The starting design is an antibody Fv that sits against a mostly helical surface of its target, an HTH MarR-type domain-containing protein.

Target sequence: MVANKADQALVDRWRDILALHARTQCELDRALHRHGLCASDFEVLDVLSGDSCAYRVQEISERVHLSQSALSRLIARLEKDALVERAMCPEDRRGVRVALTEKGRALHGEVLPVQRAVLTRMLEGELSPR

Starting design: VH: QVQLQESGPGLVKPSETLSLTCTVSGFSISKYSIHWVRQAPGKGLEWLGVIWSDSDTKYNTPFTSRLTISVDTSKNQFSLKLSSVTAADTAVYYCARLDSIDEPHWGQGTLVTVSS VL: EIVLTQSPDFQSVTPKEKVTITCRASQSVLKNLHWYQQKPDQSPKLLIKHASTLVSGIPSRFSGSGSGTDFTLTINSLEAEDAATYYCQQSGGSPYTFGQGTKLEIK

This is the structural model for those sequences.
Amino acid sequence: MVANKADQALVDRWRDILALHARTQCELDRALHRHGLCASDFEVLDVLSGDSCAYRVQEISERVHLSQSALSRLIARLEKDALVERAMCPEDRRGVRVALTEKGRALHGEVLPVQRAVLTRMLEGELSPR
Amino acid sequence: QVQLQESGPGLVKPSETLSLTCTVSGFSISKYSIHWVRQAPGKGLEWLGVIWSDSDTKYNTPFTSRLTISVDTSKNQFSLKLSSVTAADTAVYYCARLDSIDEPHWGQGTLVTVSS
Amino acid sequence: EIVLTQSPDFQSVTPKEKVTITCRASQSVLKNLHWYQQKPDQSPKLLIKHASTLVSGIPSRFSGSGSGTDFTLTINSLEAEDAATYYCQQSGGSPYTFGQGTKLEIK
């Protein structure tokens, strides 16, 4: 059985994406470790730093691409570390939402340039057209 | 009524440790963070550090080796210690609750002069 | 560290005129930018929180605007008691930082 050259090029492209993602996650976890965070922790903090006062768990899940069970465990860990809390917004007082604490917002801003520098280093060239 | 009151010696000798206390009332110290800010005479405001509601601390980079902020929950007191002081540490020192949800409250400040 | 740069450093102003003070942050702080007024020998007094929310008890001639990196404090129809030094302060990242201050004097 001889594989199609176009099929092999597509598979090679896919494997390159997987490899880039794996190397990028590894570098993120390494850079963020001294701040007590892994890459997924920071992704949640970054979503919560947005323009909304607070976010529903489903809104967070859609943006960080984690299963709800993984996200729930991550939020519980961040809450235990006083980085996030349950909150209500003035415009929406129904339902439980998640927000950054003062500590969480301060840590996010401290780590943000570190995380962005890793992304720039690892993804530069991949965003340029050929 | 939320109140914060700084206290400590007004004069400290060079190379010694500056030690201040912030006594608070009118709020639960387990729910809020306390910040320390100073202002040298005729100069701007400089953030020194914070003790978060879970008692974790963060210090401004130039002070990480000399600054200690702590809390005594039984006395409703926060403490600031700054070691190895020089004349550059002469300033009015404030403790403040800078919470972004509730209104901030500042102490009245206490002047500390570093002089032989 | 997030650097806040205010403009101008100093302004001498006629009563009843409009005053505009700007604050630029070296990285986005979203709306986590606050404005303080400080008179000689007094603690700082918050005027505006979260870029644009007027603090209870502060006269309505004070207003704030902006988001991200560029922020403005405006005093419509300056009054004599508004002579003071004004600071912006960010809480969007650690360490917290203040602008260098803007001193307003009355002509």
């Amino acid at each position: 059985m001889v594989a199609n050259k176009a099929d092999q090029a597509l598979v090679d492209r896919w494997r390159d994406i997987l490899a880039l993602h794996a190397r990028t996650q590894c570098e993120l976890d390494r850079a963020l470790h001294r701040h007590g965070l892994c890459a997924s922790d920071f992704e949640v903090l970054d979503v919560l730093s947005g323009d909304s006062c607070a976010y529903r768990v489903q809104e967070i899940s859609e943006r960080v691409h984690l299963s709800q069970s993984a996200l729930s465990r991550l939020i519980a860990r961040l809450e235990k570390d006083a980085l996030v809390e349950r909150a209500m917004c003035p415009e929406d007082r129904r339902g439980v939402r998640v927000a950054l604490t003062e500590k969480g917002r301060a840590l996010h801003g401290e780590v943000l340039p570190v995380q962005r520098a890793v992304l720039t280093r690892m993804l530069e060239g991949e965003l340029s057209p050929r | 009524q939320v109140q914060l009151q700084e206290s400590g010696p007004g004069l400290v000798k060079p190379s010694e440790t500056l030690s201040l206390t912030c006594t608070v009332s009118g709020f639960s110290i387990s729910k809020y963070s306390i910040h320390w800010v100073r202002q040298a005479p005729g100069k701007g405001l400089e953030w020194l550090g914070v003790i978060w509601s879970d008692s974790d601390t963060k210090y401004n980079t130039p002070f990480t080796s000399r600054l200690t902020i702590s809390v005594d929950t039984s006395k409703n007191q926060f403490s600031l210690k700054l070691s190895s002081v020089t004349a550059a540490d002469t300033a009015v020192y404030y403790c403040a609750r800078l919470d972004s949800i509730d209104e901030p409250h500042w102490g009245q400040g206490t002047l500390v002069t570093v002089s032989s | 560290e997030i650097v806040l740069t205010q403009s101008p450093d100093f302004q001498s102003v006629t009563p009843k005129e409009k005053v505009t003070i700007t604050c630029r942050a070296s990285q986005s702080v979203l709306k986590n930018l606050h404005w303080y007024q400080q008179k000689p020998d007094q603690s700082p007094k918050l005027l505006i929180k979260h870029a644009s929310t007027l603090v209870s008890g502060i006269p309505s001639r004070f207003s704030g605007s902006g988001s991200g990196t560029d922020f403005t404090l405006t005093i419509n129809s300056l009054e004599a008691e508004d002579a003071a030094t004004y600071y912006c302060q960010q809480s969007g990242g650690s360490p917290y930082t203040f602008g260098q201050g803007t001193k307003l004097e009355i002509k």

Numbering runs sequentially along each chain, not by an antibody scheme. All structures and binding outcomes here are computed predictions, with no experiment behind them.

Heavy-chain Ser33 and His35 and light-chain Tyr96 hydrogen-bond to target Glu102. In CDR-H2, heavy-chain Trp52 lies across target Glu102, Lys103 and Ala106, while heavy-chain Asp54 and Asp56 pair with target Lys103 and heavy-chain Lys58 with target Glu110. The light chain also reaches target Ser49, Arg105 and Ala106. Each variant is made from, and compared with, the best design so far, called the reference.

The first variant carries heavy-chain Lys58Tyr, replacing the CDR-H2 lysine that forms a salt bridge with target Glu110. The swap is predicted to compromise affinity severely. No reliable binding pose emerges, so the tyrosine's contacts are unknown. In this background, it may fail to make up for the lost charge pair.

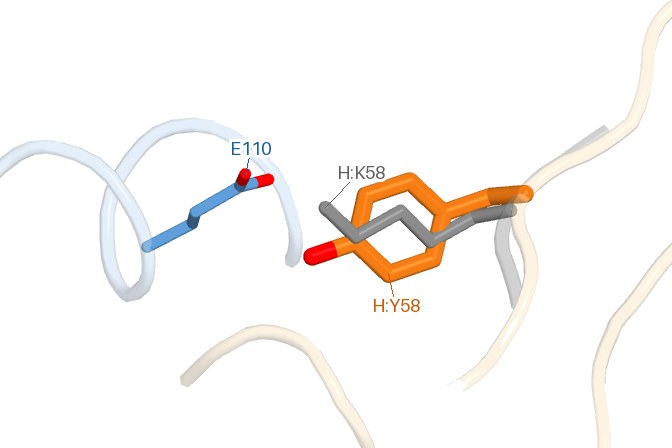
Heavy-chain Lys58Tyr is overlaid on the reference pose beside target Glu110, with the old side chain gray, the new one orange and the target blue. These views use one predicted model apiece and draw its polar contacts as dashes; the text counts only contacts that most of the models share.

Next, heavy-chain Tyr32Asn in CDR-H1 comes with light-chain Tyr96Lys in CDR-L3. The former tyrosine has no steady target contact; the latter hydrogen-bonds to target Glu102 and rests against it. After these swaps, predicted affinity is much lower. The antibody cannot be placed with confidence. Losing the glutamate contact is a plausible cause, though neither swap is tested alone.

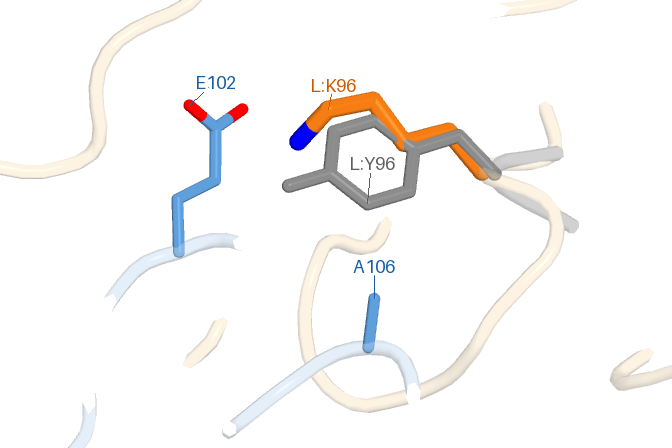
Light-chain Tyr96Lys is overlaid on the reference pose near target Glu102 and Ala106.

Heavy-chain Ser33Met replaces a small CDR-H1 residue that hydrogen-bonds to target Glu102. In summary, this is a large predicted setback. The complex has no dependable pose. Methionine lacks the hydroxyl and is much longer, so it probably both forfeits the bond and crowds the glutamate.

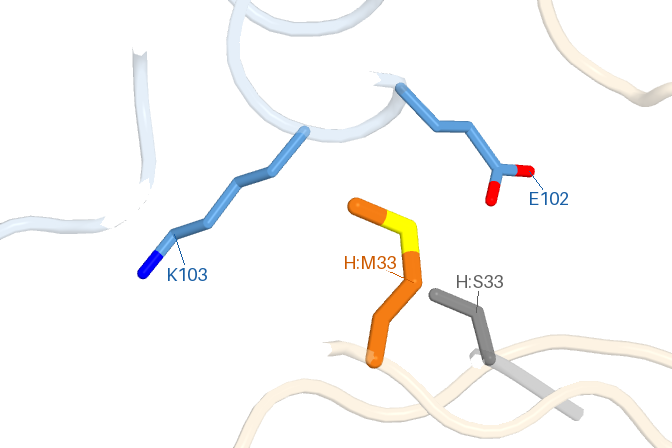
Heavy-chain Ser33Met is shown with target Glu102 and Lys103.

Heavy-chain Trp52Asp is paired with light-chain Asn32Arg. The tryptophan covers target Glu102, Lys103 and Ala106, and the CDR-L1 asparagine leans on target Arg105. Together the swaps are predicted to weaken binding greatly, and no trustworthy pose results. Either could introduce repulsion: aspartate beside target Glu102, or arginine beside target Arg105. A broad aromatic surface is also gone.

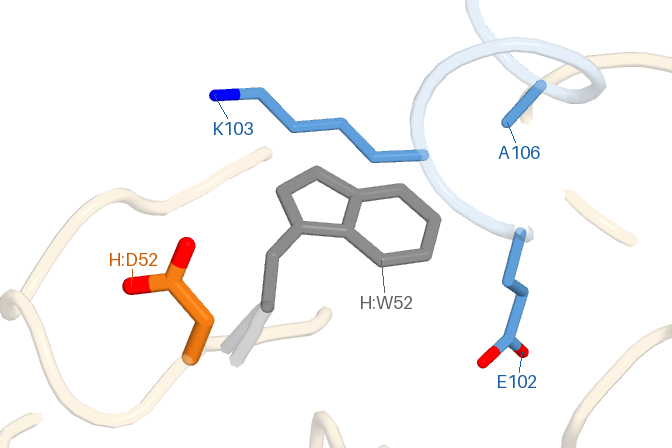
Heavy-chain Trp52Asp is overlaid on the reference pose with target Glu102, Lys103 and Ala106.

Heavy-chain Leu98Val and light-chain Gly93Arg alter CDR-H3 and CDR-L3. The leucine only grazes target Glu102, while the glycine lightly brushes target Arg105, Ala106, Gly109 and Glu110. After the swaps, predicted affinity is lower, and the placement is uncertain. Arginine may not fit where glycine lies so near the helix, although the shorter valine could also matter.

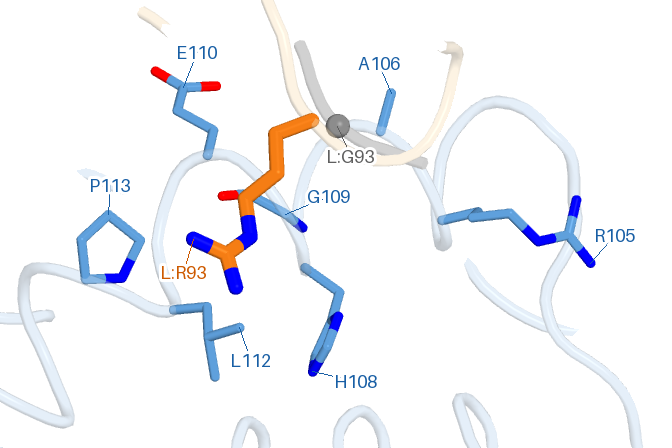
Light-chain Gly93Arg is overlaid on the reference pose near target Arg105, Ala106, Gly109 and Glu110.

Heavy-chain His35Lys changes a hydrogen-bond partner of target Glu102, and heavy-chain Ser100Trp enlarges a CDR-H3 residue that just reaches target Arg105. The pair amounts to a major predicted setback. Without a reliable pose, the cause stays open: lysine may miss the histidine's bonding geometry, or tryptophan may be too bulky.

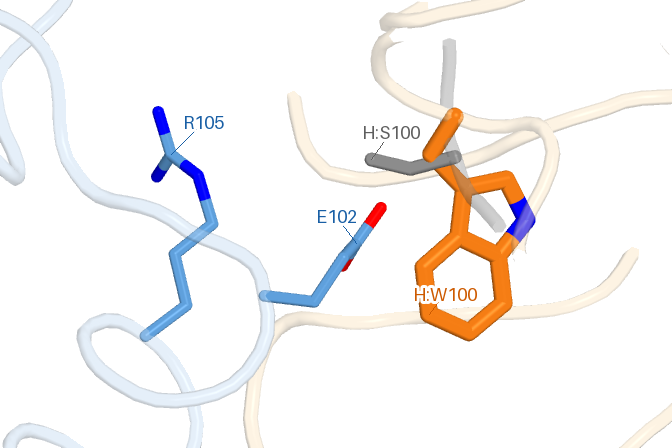
Heavy-chain Ser100Trp is shown with target Glu102 and Arg105.

Heavy-chain Ser55Arg changes a CDR-H2 residue with no steady target contact. This swap is predicted to boost affinity greatly, and the variant becomes the reference. The arginine makes no steady contact either. Elsewhere, light-chain Ser94 gains hydrogen bonds to target Glu110 and the backbone of target Ala106, while light-chain Tyr96 stops packing against target Glu102. The effect seems indirect, and the contacts do not explain how it arises.

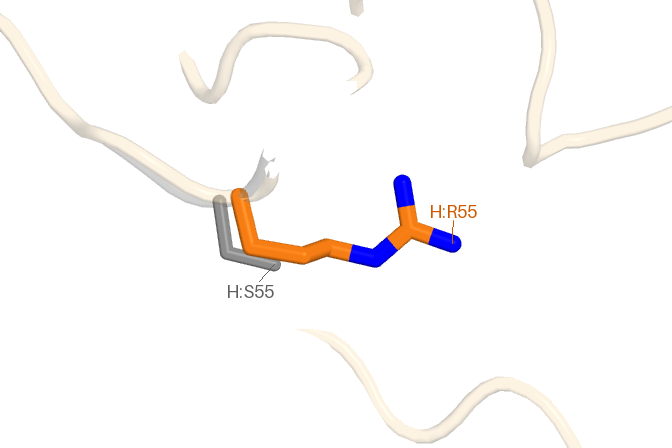
Heavy-chain Ser55Arg is shown with no target residue close enough to draw.

Next door, heavy-chain Asp56Arg reverses the charge of a residue that lies against target Lys103 and forms a salt bridge with it. After this swap, predicted affinity is far lower. No convincing pose is found. The likely reason is that attraction to the lysine turns into repulsion.

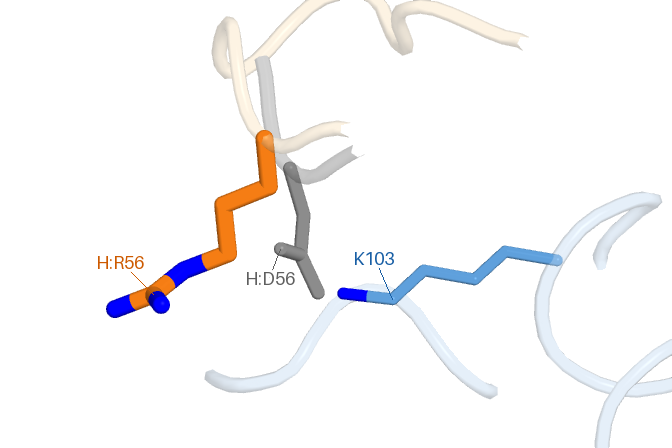
Heavy-chain Asp56Arg is overlaid on the reference pose beside target Lys103.

Heavy-chain Trp52Phe puts a different aromatic ring at the position covering target Glu102, Lys103 and Ala106. The predicted result is a large setback, with no well-defined binding mode. Aromatic character alone appears insufficient; the larger indole may be needed to span this stretch of helix.

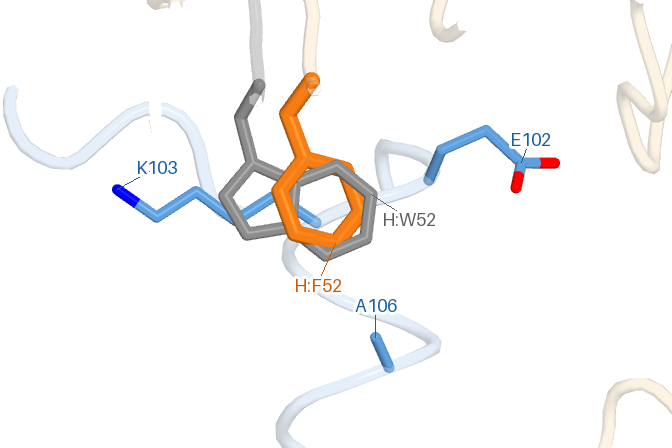
Heavy-chain Trp52Phe is shown with target Glu102, Lys103 and Ala106.

Heavy-chain Lys58Tyr returns, now with light-chain Ser91Tyr. The lysine pairs with target Glu110, and the CDR-L3 serine skims target Arg105. These swaps are predicted to raise affinity, and both enter the reference. Heavy-chain Tyr58 hydrogen-bonds to target Glu110 and packs against it, light-chain Tyr91 only brushes target Arg105, and heavy-chain Asp54 loses its packing against target Lys103.

A ring and hydroxyl plausibly stand in for the salt bridge here. Yet heavy-chain Lys58Tyr alone fares badly in the starting design, so its effect seems to depend on heavy-chain Arg55, light-chain Tyr91 or both.

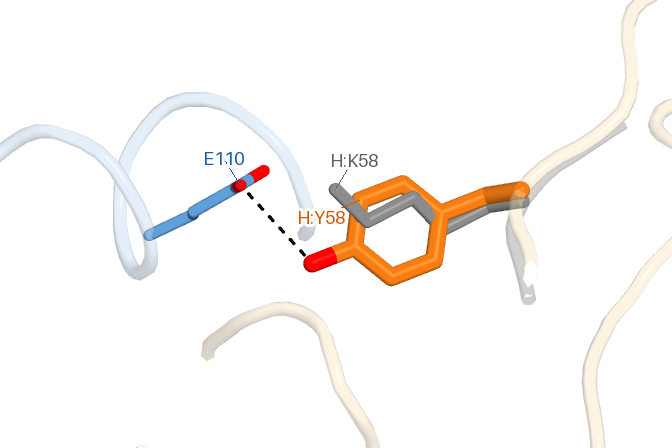
Heavy-chain Lys58Tyr is shown with target Glu110.

Heavy-chain Asp102Lys changes a CDR-H3 residue without steady target contact, while light-chain Leu30Asn replaces a CDR-L1 leucine resting on target Ser49. After these swaps, predicted affinity is higher, and both are carried forward. Light-chain Asn30 hydrogen-bonds to the backbone of target Ser49, the new lysine finds no steady partner, and heavy-chain Asp54 again packs against target Lys103. An amide may suit this polar spot better than leucine, but an indirect effect of the charge reversal is also possible.

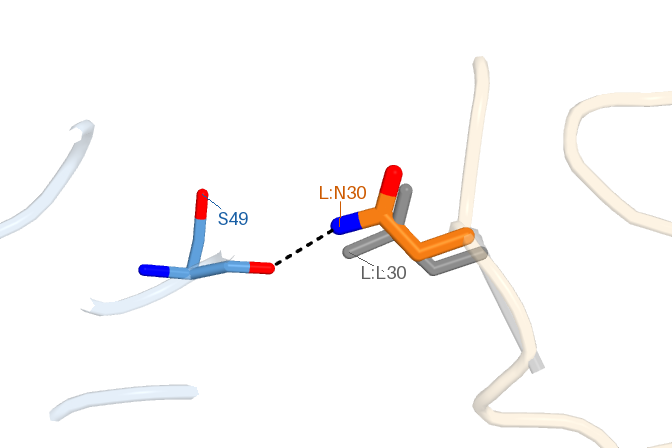
Light-chain Leu30Asn is shown with target Ser49.

Heavy-chain Asp54Trp comes with light-chain Gln27Lys. The aspartate lies against target Ala82 and Lys103, forming a salt bridge with the latter. The CDR-L1 glutamine hydrogen-bonds to the backbone of target Gly109 and touches target Leu112 and Pro113. Overall, this is a severe predicted setback.

The pose shifts: the new tryptophan meets target Glu102, Lys103 and Ala106, and the new lysine has no steady contact. Heavy-chain Trp52 and Asp56 lose their hold on target Lys103. Fresh contacts, including a salt bridge from heavy-chain Lys102 to target Glu85, apparently do not repay those losses.

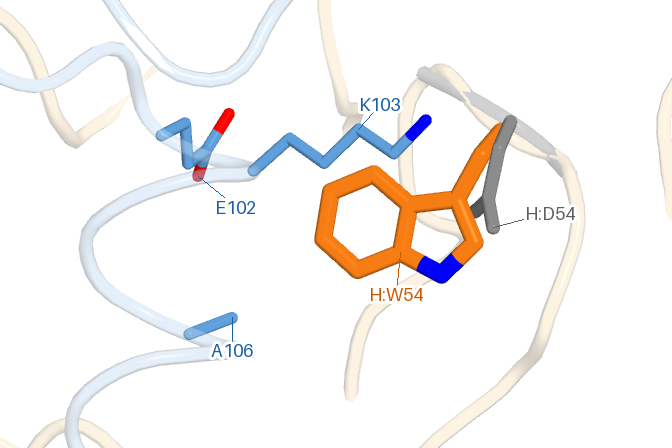
Heavy-chain Asp54Trp is shown with target Glu102, Lys103 and Ala106, the reference overlaid on the variant's pose.

Heavy-chain Tyr58Lys restores lysine where tyrosine bonds to and packs against target Glu110. It comes with light-chain Tyr96Arg, at a position now only grazing target Glu102 and Ala106. The swaps are predicted to cut affinity sharply. In a shifted pose, the arginine forms a salt bridge with target Glu102, but the lysine hardly reaches target Glu110. Target Glu102 loses its hydrogen bond from heavy-chain Ser33 and its packing with heavy-chain Asp99. The new charge pair seems not to offset the disruption around it.

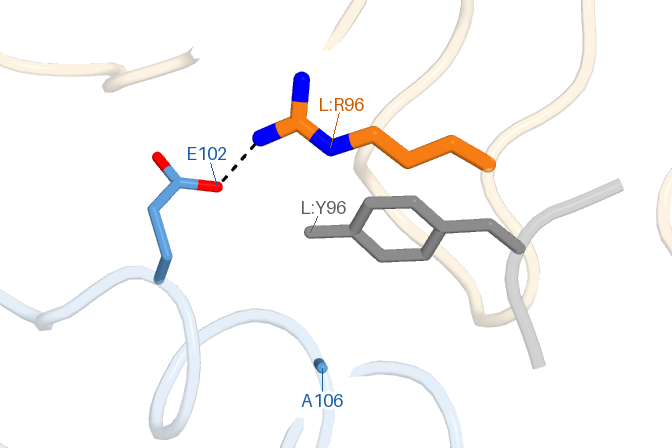
Light-chain Tyr96Arg is shown with target Glu102 and Ala106.

Heavy-chain Trp52Ser and Asp54Asn change both the ring over target Glu102, Lys103 and Ala106 and a carboxylate paired with target Lys103. After these swaps, expected affinity is much lower. No reliable pose remains. Lost packing and lost charge are both reasonable explanations, and this variant cannot separate them.

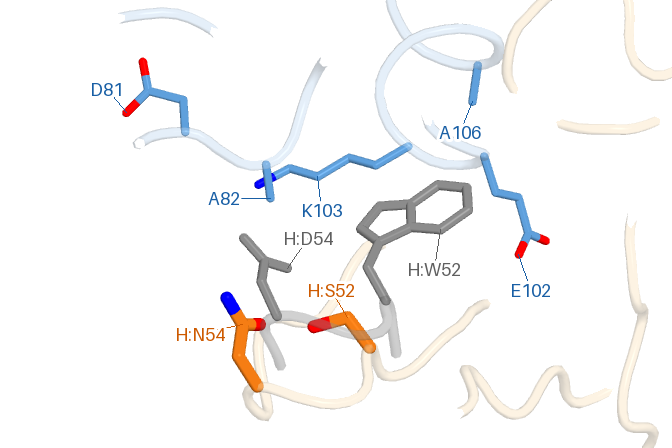
Heavy-chain Trp52Ser and Asp54Asn are overlaid on the reference pose near target Ala82, Glu102, Lys103 and Ala106.

Heavy-chain Asp99His alters a CDR-H3 residue with mixed surroundings: it presses against the like-charged target Glu102 but forms a salt bridge with target Arg105. On balance, the swap is a predicted setback. Histidine makes only glancing contact with the glutamate, and the bridge is gone. The aspartate's favorable contacts probably outweigh its repulsion.

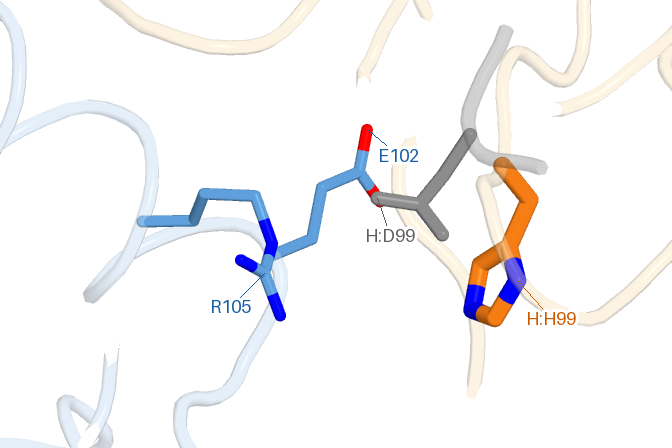
Heavy-chain Asp99His is shown with target Glu102 and Arg105.

Light-chain Tyr91Gln and Ser94Phe both lie in CDR-L3. In the current reference, the tyrosine packs against target Arg105, while the serine nestles against target Ala106 and hydrogen-bonds to its backbone and to target Glu110. The swaps are predicted to compromise affinity heavily. The antibody shifts, leaving the glutamine brushing target Gly109 and Pro113 and the phenylalanine against target Pro113 and Val114. Heavy-chain Trp52 and Asp54 lose packing too. Phenylalanine may be unable to occupy the serine's tight polar site, though removing the tyrosine could contribute.

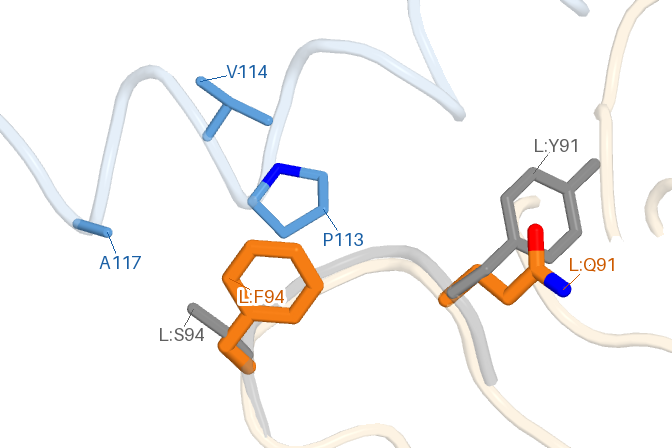
Light-chain Tyr91Gln and Ser94Phe are shown with target Pro113, Val114 and Ala117, the reference overlaid on the variant's pose.

Heavy-chain Asp56Gln neutralizes a salt-bridge partner of target Lys103, and heavy-chain Ile101Glu adds charge at a CDR-H3 position that skims target Arg105. After these swaps, predicted affinity is far lower, and the pose is unresolved. Together with heavy-chain Asp56Arg, this suggests that the position needs negative charge, although the new glutamate may share responsibility.

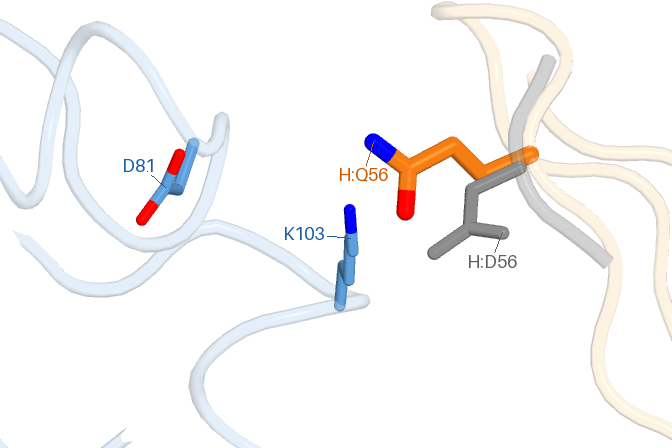
Heavy-chain Asp56Gln is overlaid on the reference pose near target Asp81 and Lys103.

The best design overall carries heavy-chain Ser55Arg, Lys58Tyr and Asp102Lys with light-chain Leu30Asn and Ser91Tyr. Its predicted binding is far better than that of the start, and its interface is modelled with confidence.

Final design: VH: QVQLQESGPGLVKPSETLSLTCTVSGFSISKYSIHWVRQAPGKGLEWLGVIWSDRDTYYNTPFTSRLTISVDTSKNQFSLKLSSVTAADTAVYYCARLDSIKEPHWGQGTLVTVSS VL: EIVLTQSPDFQSVTPKEKVTITCRASQSVNKNLHWYQQKPDQSPKLLIKHASTLVSGIPSRFSGSGSGTDFTLTINSLEAEDAATYYCQQYGGSPYTFGQGTKLEIK

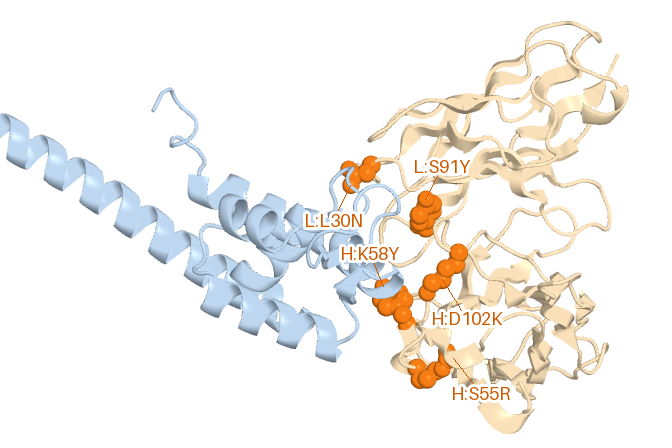
The final complex shows the target in pale blue and the binder in pale orange, with side chains that differ from the start as orange spheres.

The predictions favor a binder that closely follows the target's helical surface from Glu102 to Pro113. At the center, they favor a full tryptophan at heavy-chain 52, aspartates at heavy-chain 54 and 56 for target Lys103, and the hydrogen-bonding heavy-chain Ser33 and His35 for target Glu102. Target Arg105 is served by the charge of heavy-chain Asp99 and by packing from light-chain Asn32 and Tyr91.

Farther along, the preferred partners are neutral and polar: a small light-chain Ser94 at target Ala106 and Glu110, light-chain Gln27 at target Gly109 and, in this background, heavy-chain Tyr58 at target Glu110. Light-chain Asn30 adds a bond to the backbone of target Ser49, and heavy-chain Arg55 is favored despite having no steady contact. The support is firmest at heavy-chain 33, 52, 55, 56 and 99, where single swaps isolate the preference.

The predictions argue against shrinking the tryptophan, removing the acids that face target Lys103 and Arg105, or putting bulk where small residues meet the helix. They also urge caution with lysine or arginine beside target Glu102, since every variant that puts one in place of that glutamate's partners is predicted to bind much more weakly.